A glutamate stood out at the edge of this site, an acid beside a helical surface rich in leucine and valine. It belonged to our target, the small ribosomal subunit protein uS2c from Oltmannsiellopsis viridis.

Here was the target: MKVSIEEMVQVGMHFGHQSRKWNPKMAPFIYTERNGIHIIDLIQTHAYLKQVSQFLTESSAAGKTILFVGTKKQASGLIAKVALQCNSPYVNQRWLGGMLTNWKTIQTSIKKLNEFDYQEKTGGFDLLSKQEAAQARKEKARLQKYLGGMKHMTTIPDVVVIVGQPDELNAVAECRRLGIRSVTILDTDCDPSLADLFVPANDDSVASIQLILTEFLRSILNGQQMFSEKQQRGKKTA

And here was the starting nanobody: QVQLVESGGGLVQPGRSLRLSCAASGYTYIILRMAWYRQAPGKQRELVASIYIFGITIYADSVKGRFTISRDNGKNTVYLQMNSLKPEDTAVYYCNVNETDYWGQGTQVTVSS

Predicted starting complex, target first:
Amino acid sequence: MKVSIEEMVQVGMHFGHQSRKWNPKMAPFIYTERNGIHIIDLIQTHAYLKQVSQFLTESSAAGKTILFVGTKKQASGLIAKVALQCNSPYVNQRWLGGMLTNWKTIQTSIKKLNEFDYQEKTGGFDLLSKQEAAQARKEKARLQKYLGGMKHMTTIPDVVVIVGQPDELNAVAECRRLGIRSVTILDTDCDPSLADLFVPANDDSVASIQLILTEFLRSILNGQQMFSEKQQRGKKTA
Amino acid sequence: QVQLVESGGGLVQPGRSLRLSCAASGYTYIILRMAWYRQAPGKQRELVASIYIFGITIYADSVKGRFTISRDNGKNTVYLQMNSLKPEDTAVYYCNVNETDYWGQGTQVTVSS
């Protein structure tokens, strides 16, 4: 884990929400209040980030699938970028109810999206009437918007990373129902009792979210390298 | 093998500007962080600025507002625009990638009246 407390301060990772908007369960992670805003204890943030980093490395080293979830505007673009850099699935537009708890139905929609991709790549839309091609492209665009980040996911994920817990409560509920491990960035208005693993930190600042997700990315890439090396050793001995 | 080539240093008067560049090659992994460090004679090497893959920049207090770090991910090149240079900025400047132990020869910056 290479992120320093000085870097955390520079990105404003310690700035929570207005004190009146806090969730009292976050009290253990609040250092003080200044100008009506809660200040998060970055010594604890650093310790929790270290633990989460180790968990993500270990999960990736075991070949586990990690899904990134974040639809708030400060995070949605970054969620896709981070996930793509480690070949991980993501949801960044809107969480559709049942994305995990009704996985069979979601798989059918993913198969349809993949068929549309194949048709477009091979010119299959040119064989349709103008009206049929327009409707197919419209449905493809809809599926790509909501499921594009999941189109290579063949099973439900082993771990879900959540940015913006209040905006993702349906995803949280599905993870809890299915017993899926989760990693959450918890700002002062979040409920730690709904989280599995977490990092108490500012989840509104683009800079704060970027620094945390870049550390998550580093940890996942390290684990993926370990997994790849194990697979190569297995090939030599087999 | 990883290679780091710093350039753009020189002798300048106080208040002037310089632009440093560093080309990185030989990497087989994703470059998550590029940074500039500097070392004055008799002092330890210190961080000047860093930039992360998605654009976050971090600056030492002594250079905030005067220096700007940027990167070209397509060329694996990091830049340091140094404005309003002071004699205290005199040092050998080094670039670094992902906080590895690899260091190039650096580029000398001398700010003297």

Every structure and binding outcome here came from computer prediction, with nothing measured. Numbering ran sequentially along each chain, without an antibody scheme.

That glutamate, E7, began hydrogen-bonded to the binder's Y52 in CDR2. The binder's F54 and I56 covered neighbouring helical surface, while I30 and L32 in CDR1 reached the target's L221.

We began with F to L at binder position 54. This mutant showed far poorer predicted binding. F54 had rested against the target's L78, K81, V82, Q85 and L217, whereas with leucine no reliable pose emerged. Greasiness alone apparently could not replace a broad, flat ring.

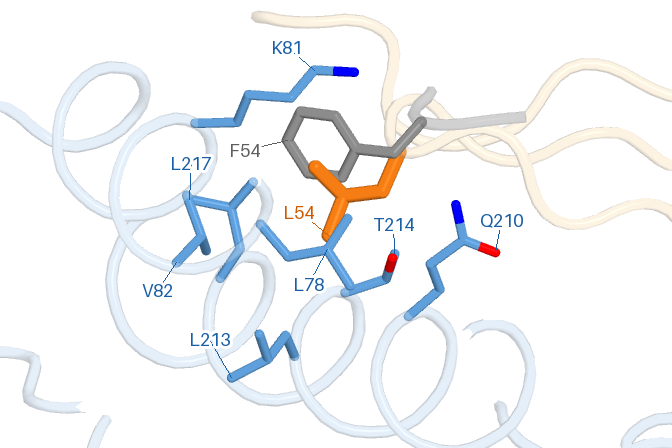
F to L at position 54 near the target's L78, V82 and L217, with the old side chain gray, the new orange and target residues blue. The close-ups each come from a single predicted structure, whose polar contacts are dashed; some don't hold up in repeat predictions, and the text doesn't count them.

Next came I to L at position 56, predicted to enhance affinity. Leucine kept isoleucine's contacts with the target's A207, Q210 and L211, and added V11 and a backbone hydrogen bond to Q210. Branching farther from the backbone probably suited this patch. Elsewhere, the binder's R33 gained a salt bridge to E7, though its Y59 lost a backbone bond to Q10. This became the current lead.

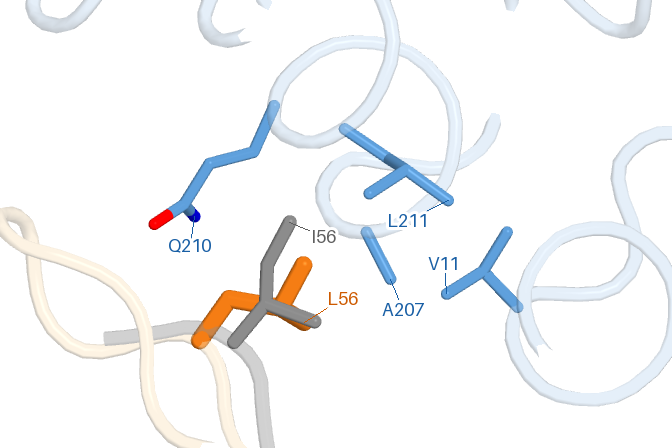
I to L at position 56, with the target's V11, A207, Q210 and L211.

With F to Y at position 54, the mutant was expected to bind much less avidly than the current lead. Tyrosine hydrogen-bonded to the backbone of the target's K81 but lost V82 and L217. Its hydroxyl seemingly pulled the ring away from those nonpolar partners.

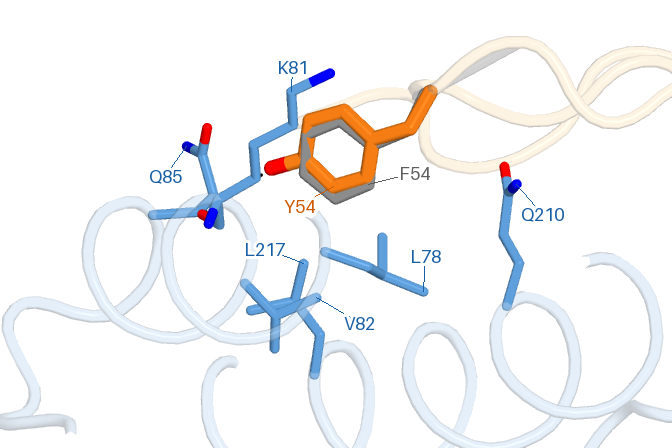
F to Y at position 54, with the target's L78, K81, V82 and L217.

Then we had E to N at position 99, in CDR3, and the modelled hold was neither tighter nor looser. Asparagine still touched the target's K2. It gave up a salt bridge to R218 but also removed a negative charge near E7, so the effects may have cancelled. The lead kept E99.

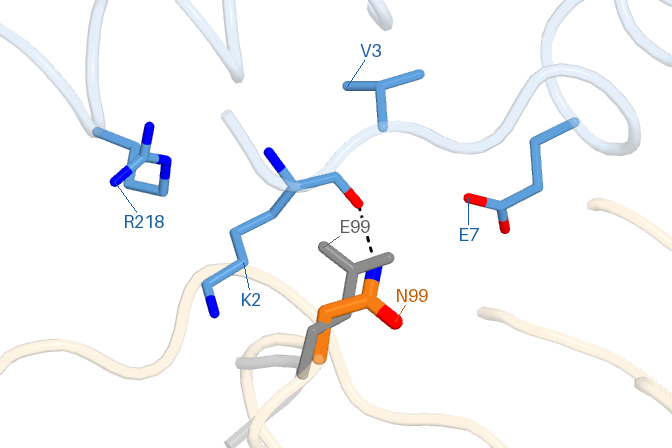
E to N at position 99, with the target's K2, E7 and R218.

L to F at position 32, with I to Q at position 53, likely made a far looser binder. F32 added the target's T214 to leucine's contacts, and Q53 hydrogen-bonded to Q85, which isoleucine had only grazed. But the binder's F54 lost L78 and L217. That may have been the cost, though neither replacement could be blamed alone.

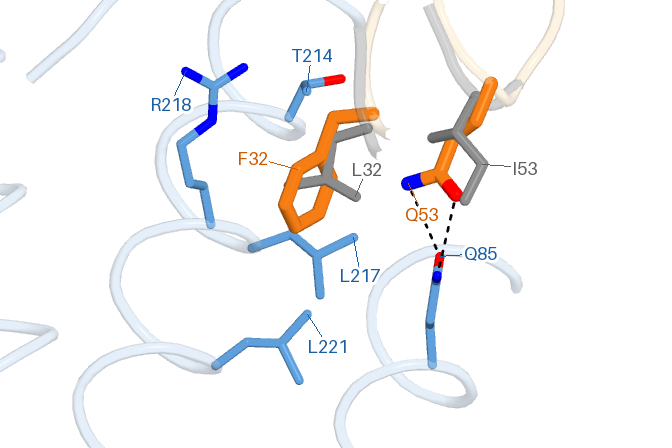
L to F at position 32 and I to Q at position 53, with the target's Q85, T214, L217 and L221.

What F to I at position 54 and G to S at position 55 did, basically, was slash predicted binding. No dependable pose remained. Losing the ring that met the target's L78, V82 and L217 could have sufficed, but the serine's share was unknown.

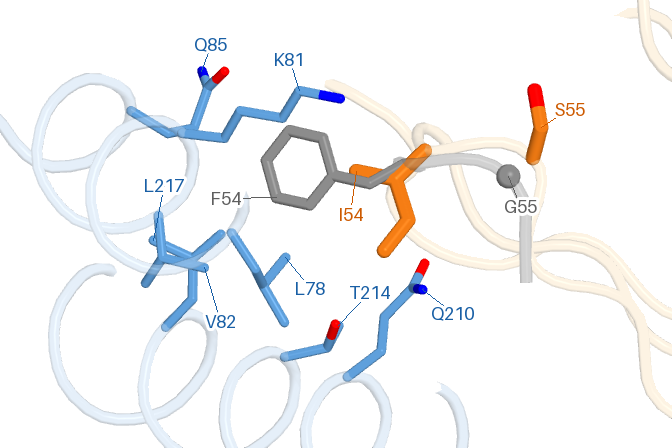
F to I at position 54 and G to S at position 55, laid onto the earlier pose near the target's L78, V82 and Q210.

The mutant with Y to E at position 52 showed poorer computed binding. Glutamate hydrogen-bonded to the target's Q210 and T214, but gave up tyrosine's bond to E7 and its contact with L211. The new polar bonds apparently could not make up for those losses, and the lead stood.

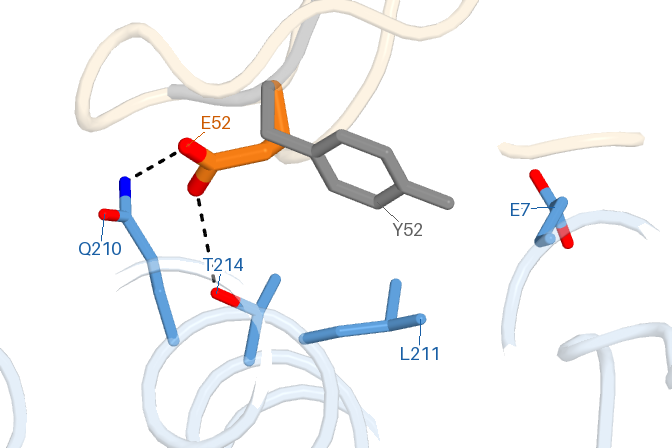
Y to E at position 52, with the target's E7, Q210, L211 and T214.

R to K at position 33, with I to Y at position 58, was predicted to reduce affinity. Lysine preserved the salt bridge to the target's E7. Isoleucine had touched E7, Q10, V11 and L211, while tyrosine kept only Q10. That suggested a poor fit for the bulkier ring, though the replacements were never separated.

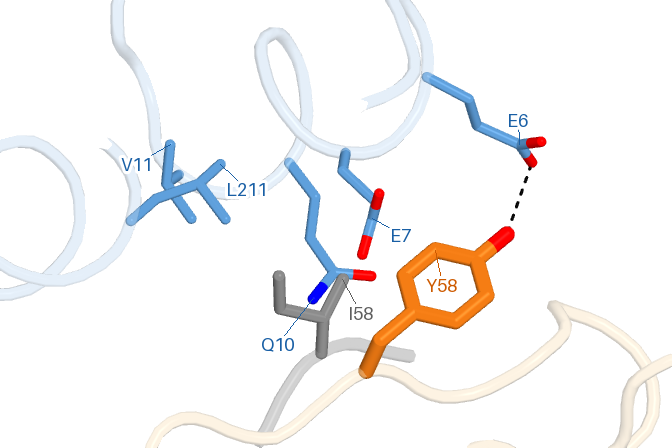
I to Y at position 58, with the target's E7, Q10, V11 and L211.

With Y to R at position 52 and G to A at position 55, the mutant was expected to bind far less avidly. Arginine might have looked a natural partner for the target's E7, yet the model found no convincing arrangement. The lost ring, the added methyl group, or both could have been responsible.

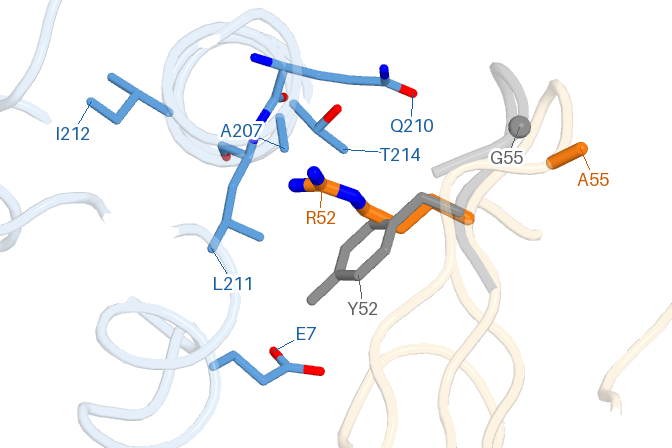
Y to R at position 52 and G to A at position 55, laid onto the earlier pose near the target's E7, Q210 and L211.

Then came F to H at position 54 with G to D at position 55, and the predicted hold was much looser. The binder could not be placed with confidence. Histidine offered a smaller, polar ring to F54's largely nonpolar patch, and aspartate put a charge where glycine had brushed the target's Q210. Either might have hurt.

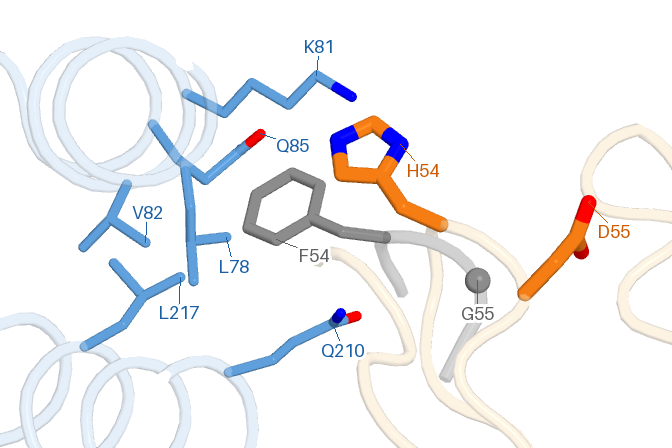
F to H at position 54 and G to D at position 55, laid onto the earlier pose near the target's L78, V82 and Q210.

L to N at position 56 likely made a far looser binder than the current lead. No trustworthy pose was found. Asparagine was close to leucine in size, but its amide presumably suited the target's V11, A207 and L211 poorly.

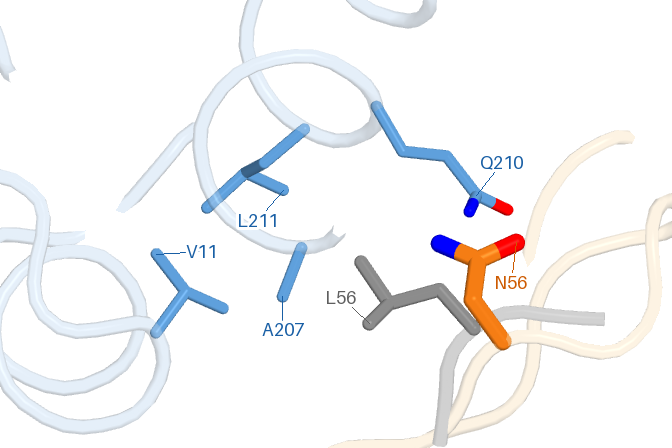
L to N at position 56, laid onto the earlier pose near the target's V11, A207 and L211.

What Y to K at position 29 and T to A at position 57 did, together, was boost predicted binding. Y29 had only skimmed the target's Q225, and K29, T57 and A57 had no persistent contact. Some contacts elsewhere, with E7 and L211, even disappeared, so the interface did not explain the gain. Both replacements entered the current lead.

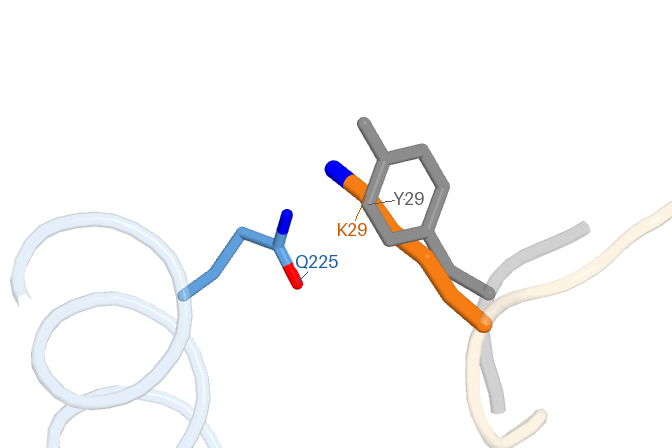
Y to K at position 29, with the target's Q225.

The mutant with L to E at position 32 showed poorer predicted binding. Leucine had lain against the target's L217, R218 and L221, and glutamate retained only R218. Even beside an arginine, covering the leucines seemed to matter more than offering an opposite charge.

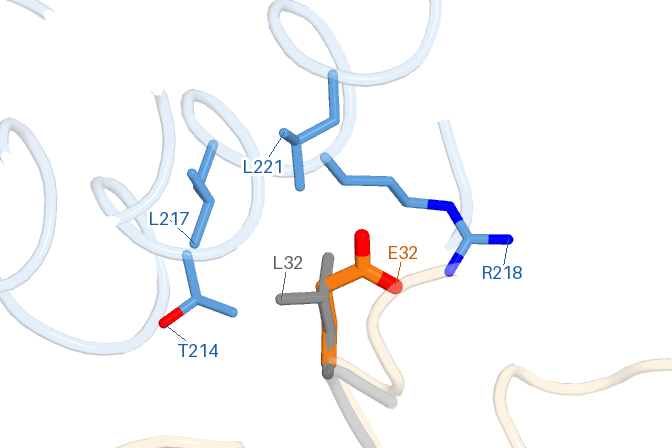
L to E at position 32, with the target's L217, R218 and L221.

Y to T at position 52 was predicted to reduce affinity sharply. Threonine still touched the target's T214 and hydrogen-bonded to Q210, but lost E7 and L211. A hydroxyl on so short a side chain apparently lacked tyrosine's reach.

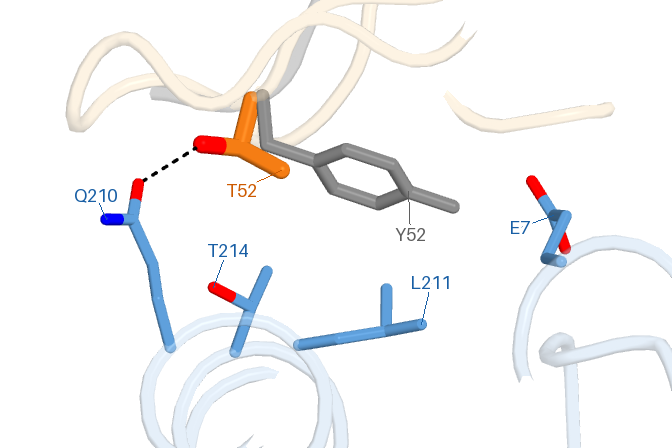
Y to T at position 52, with the target's E7, Q210, L211 and T214.

With L to Y at position 56, the mutant was expected to bind much less avidly than the current lead. Tyrosine kept the target's V11, A207 and Q210 and hydrogen-bonded to the backbone of Q10, but lost L211. The ring was probably too large to settle where leucine had.

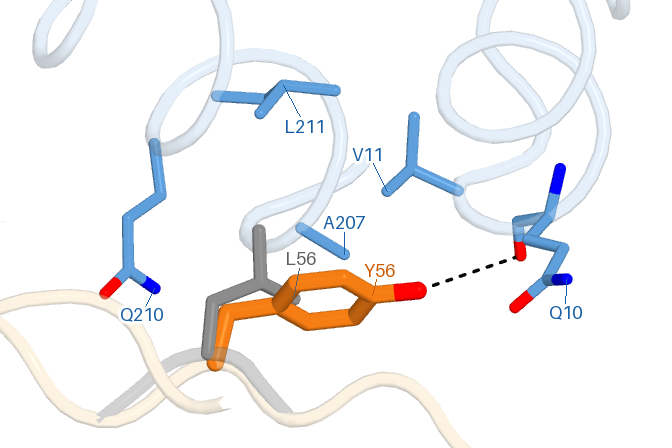
L to Y at position 56, with the target's Q10, V11, Q210 and L211.

The best design therefore carried I to L at position 56, Y to K at position 29 and T to A at position 57. It had a confidently modelled interface and was predicted to bind far better than the start.

Its sequence was: QVQLVESGGGLVQPGRSLRLSCAASGYTKIILRMAWYRQAPGKQRELVASIYIFGLAIYADSVKGRFTISRDNGKNTVYLQMNSLKPEDTAVYYCNVNETDYWGQGTQVTVSS

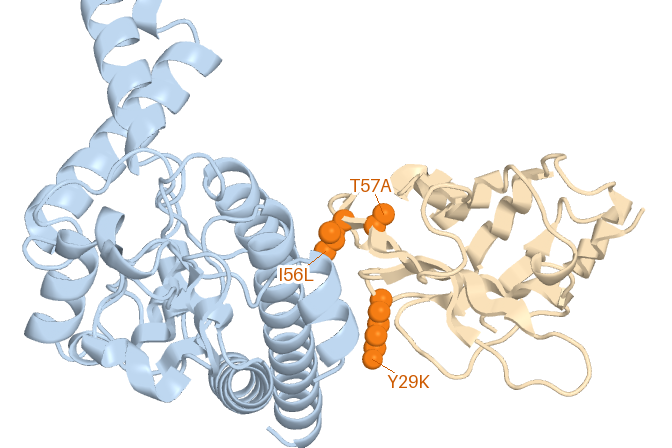
The final complex, with the target pale blue, the binder pale orange and side chains differing from the start as orange spheres.

So what did this target want? The predictions favored a nonpolar aromatic ring, phenylalanine, at binder position 54 against the target's L78, V82 and L217. They favored leucine at 56 against V11, A207 and L211, and tyrosine at 52 to span E7 and L211. Leucine at 32 covered the target's L217 and L221, supported by the binder's I30. Isoleucine at 58 and a positive charge at 33 completed the surface around the target's E7. Glycine at 55 remained the cautious choice, although it was never replaced alone, while position 99 tolerated asparagine.

The things to avoid, on these predictions, were smaller or more polar side chains at 54, an amide or a large ring at 56, acids at 32 or 52, and a short side chain at 52. New hydrogen bonds repeatedly failed to compensate when nonpolar contacts were lost.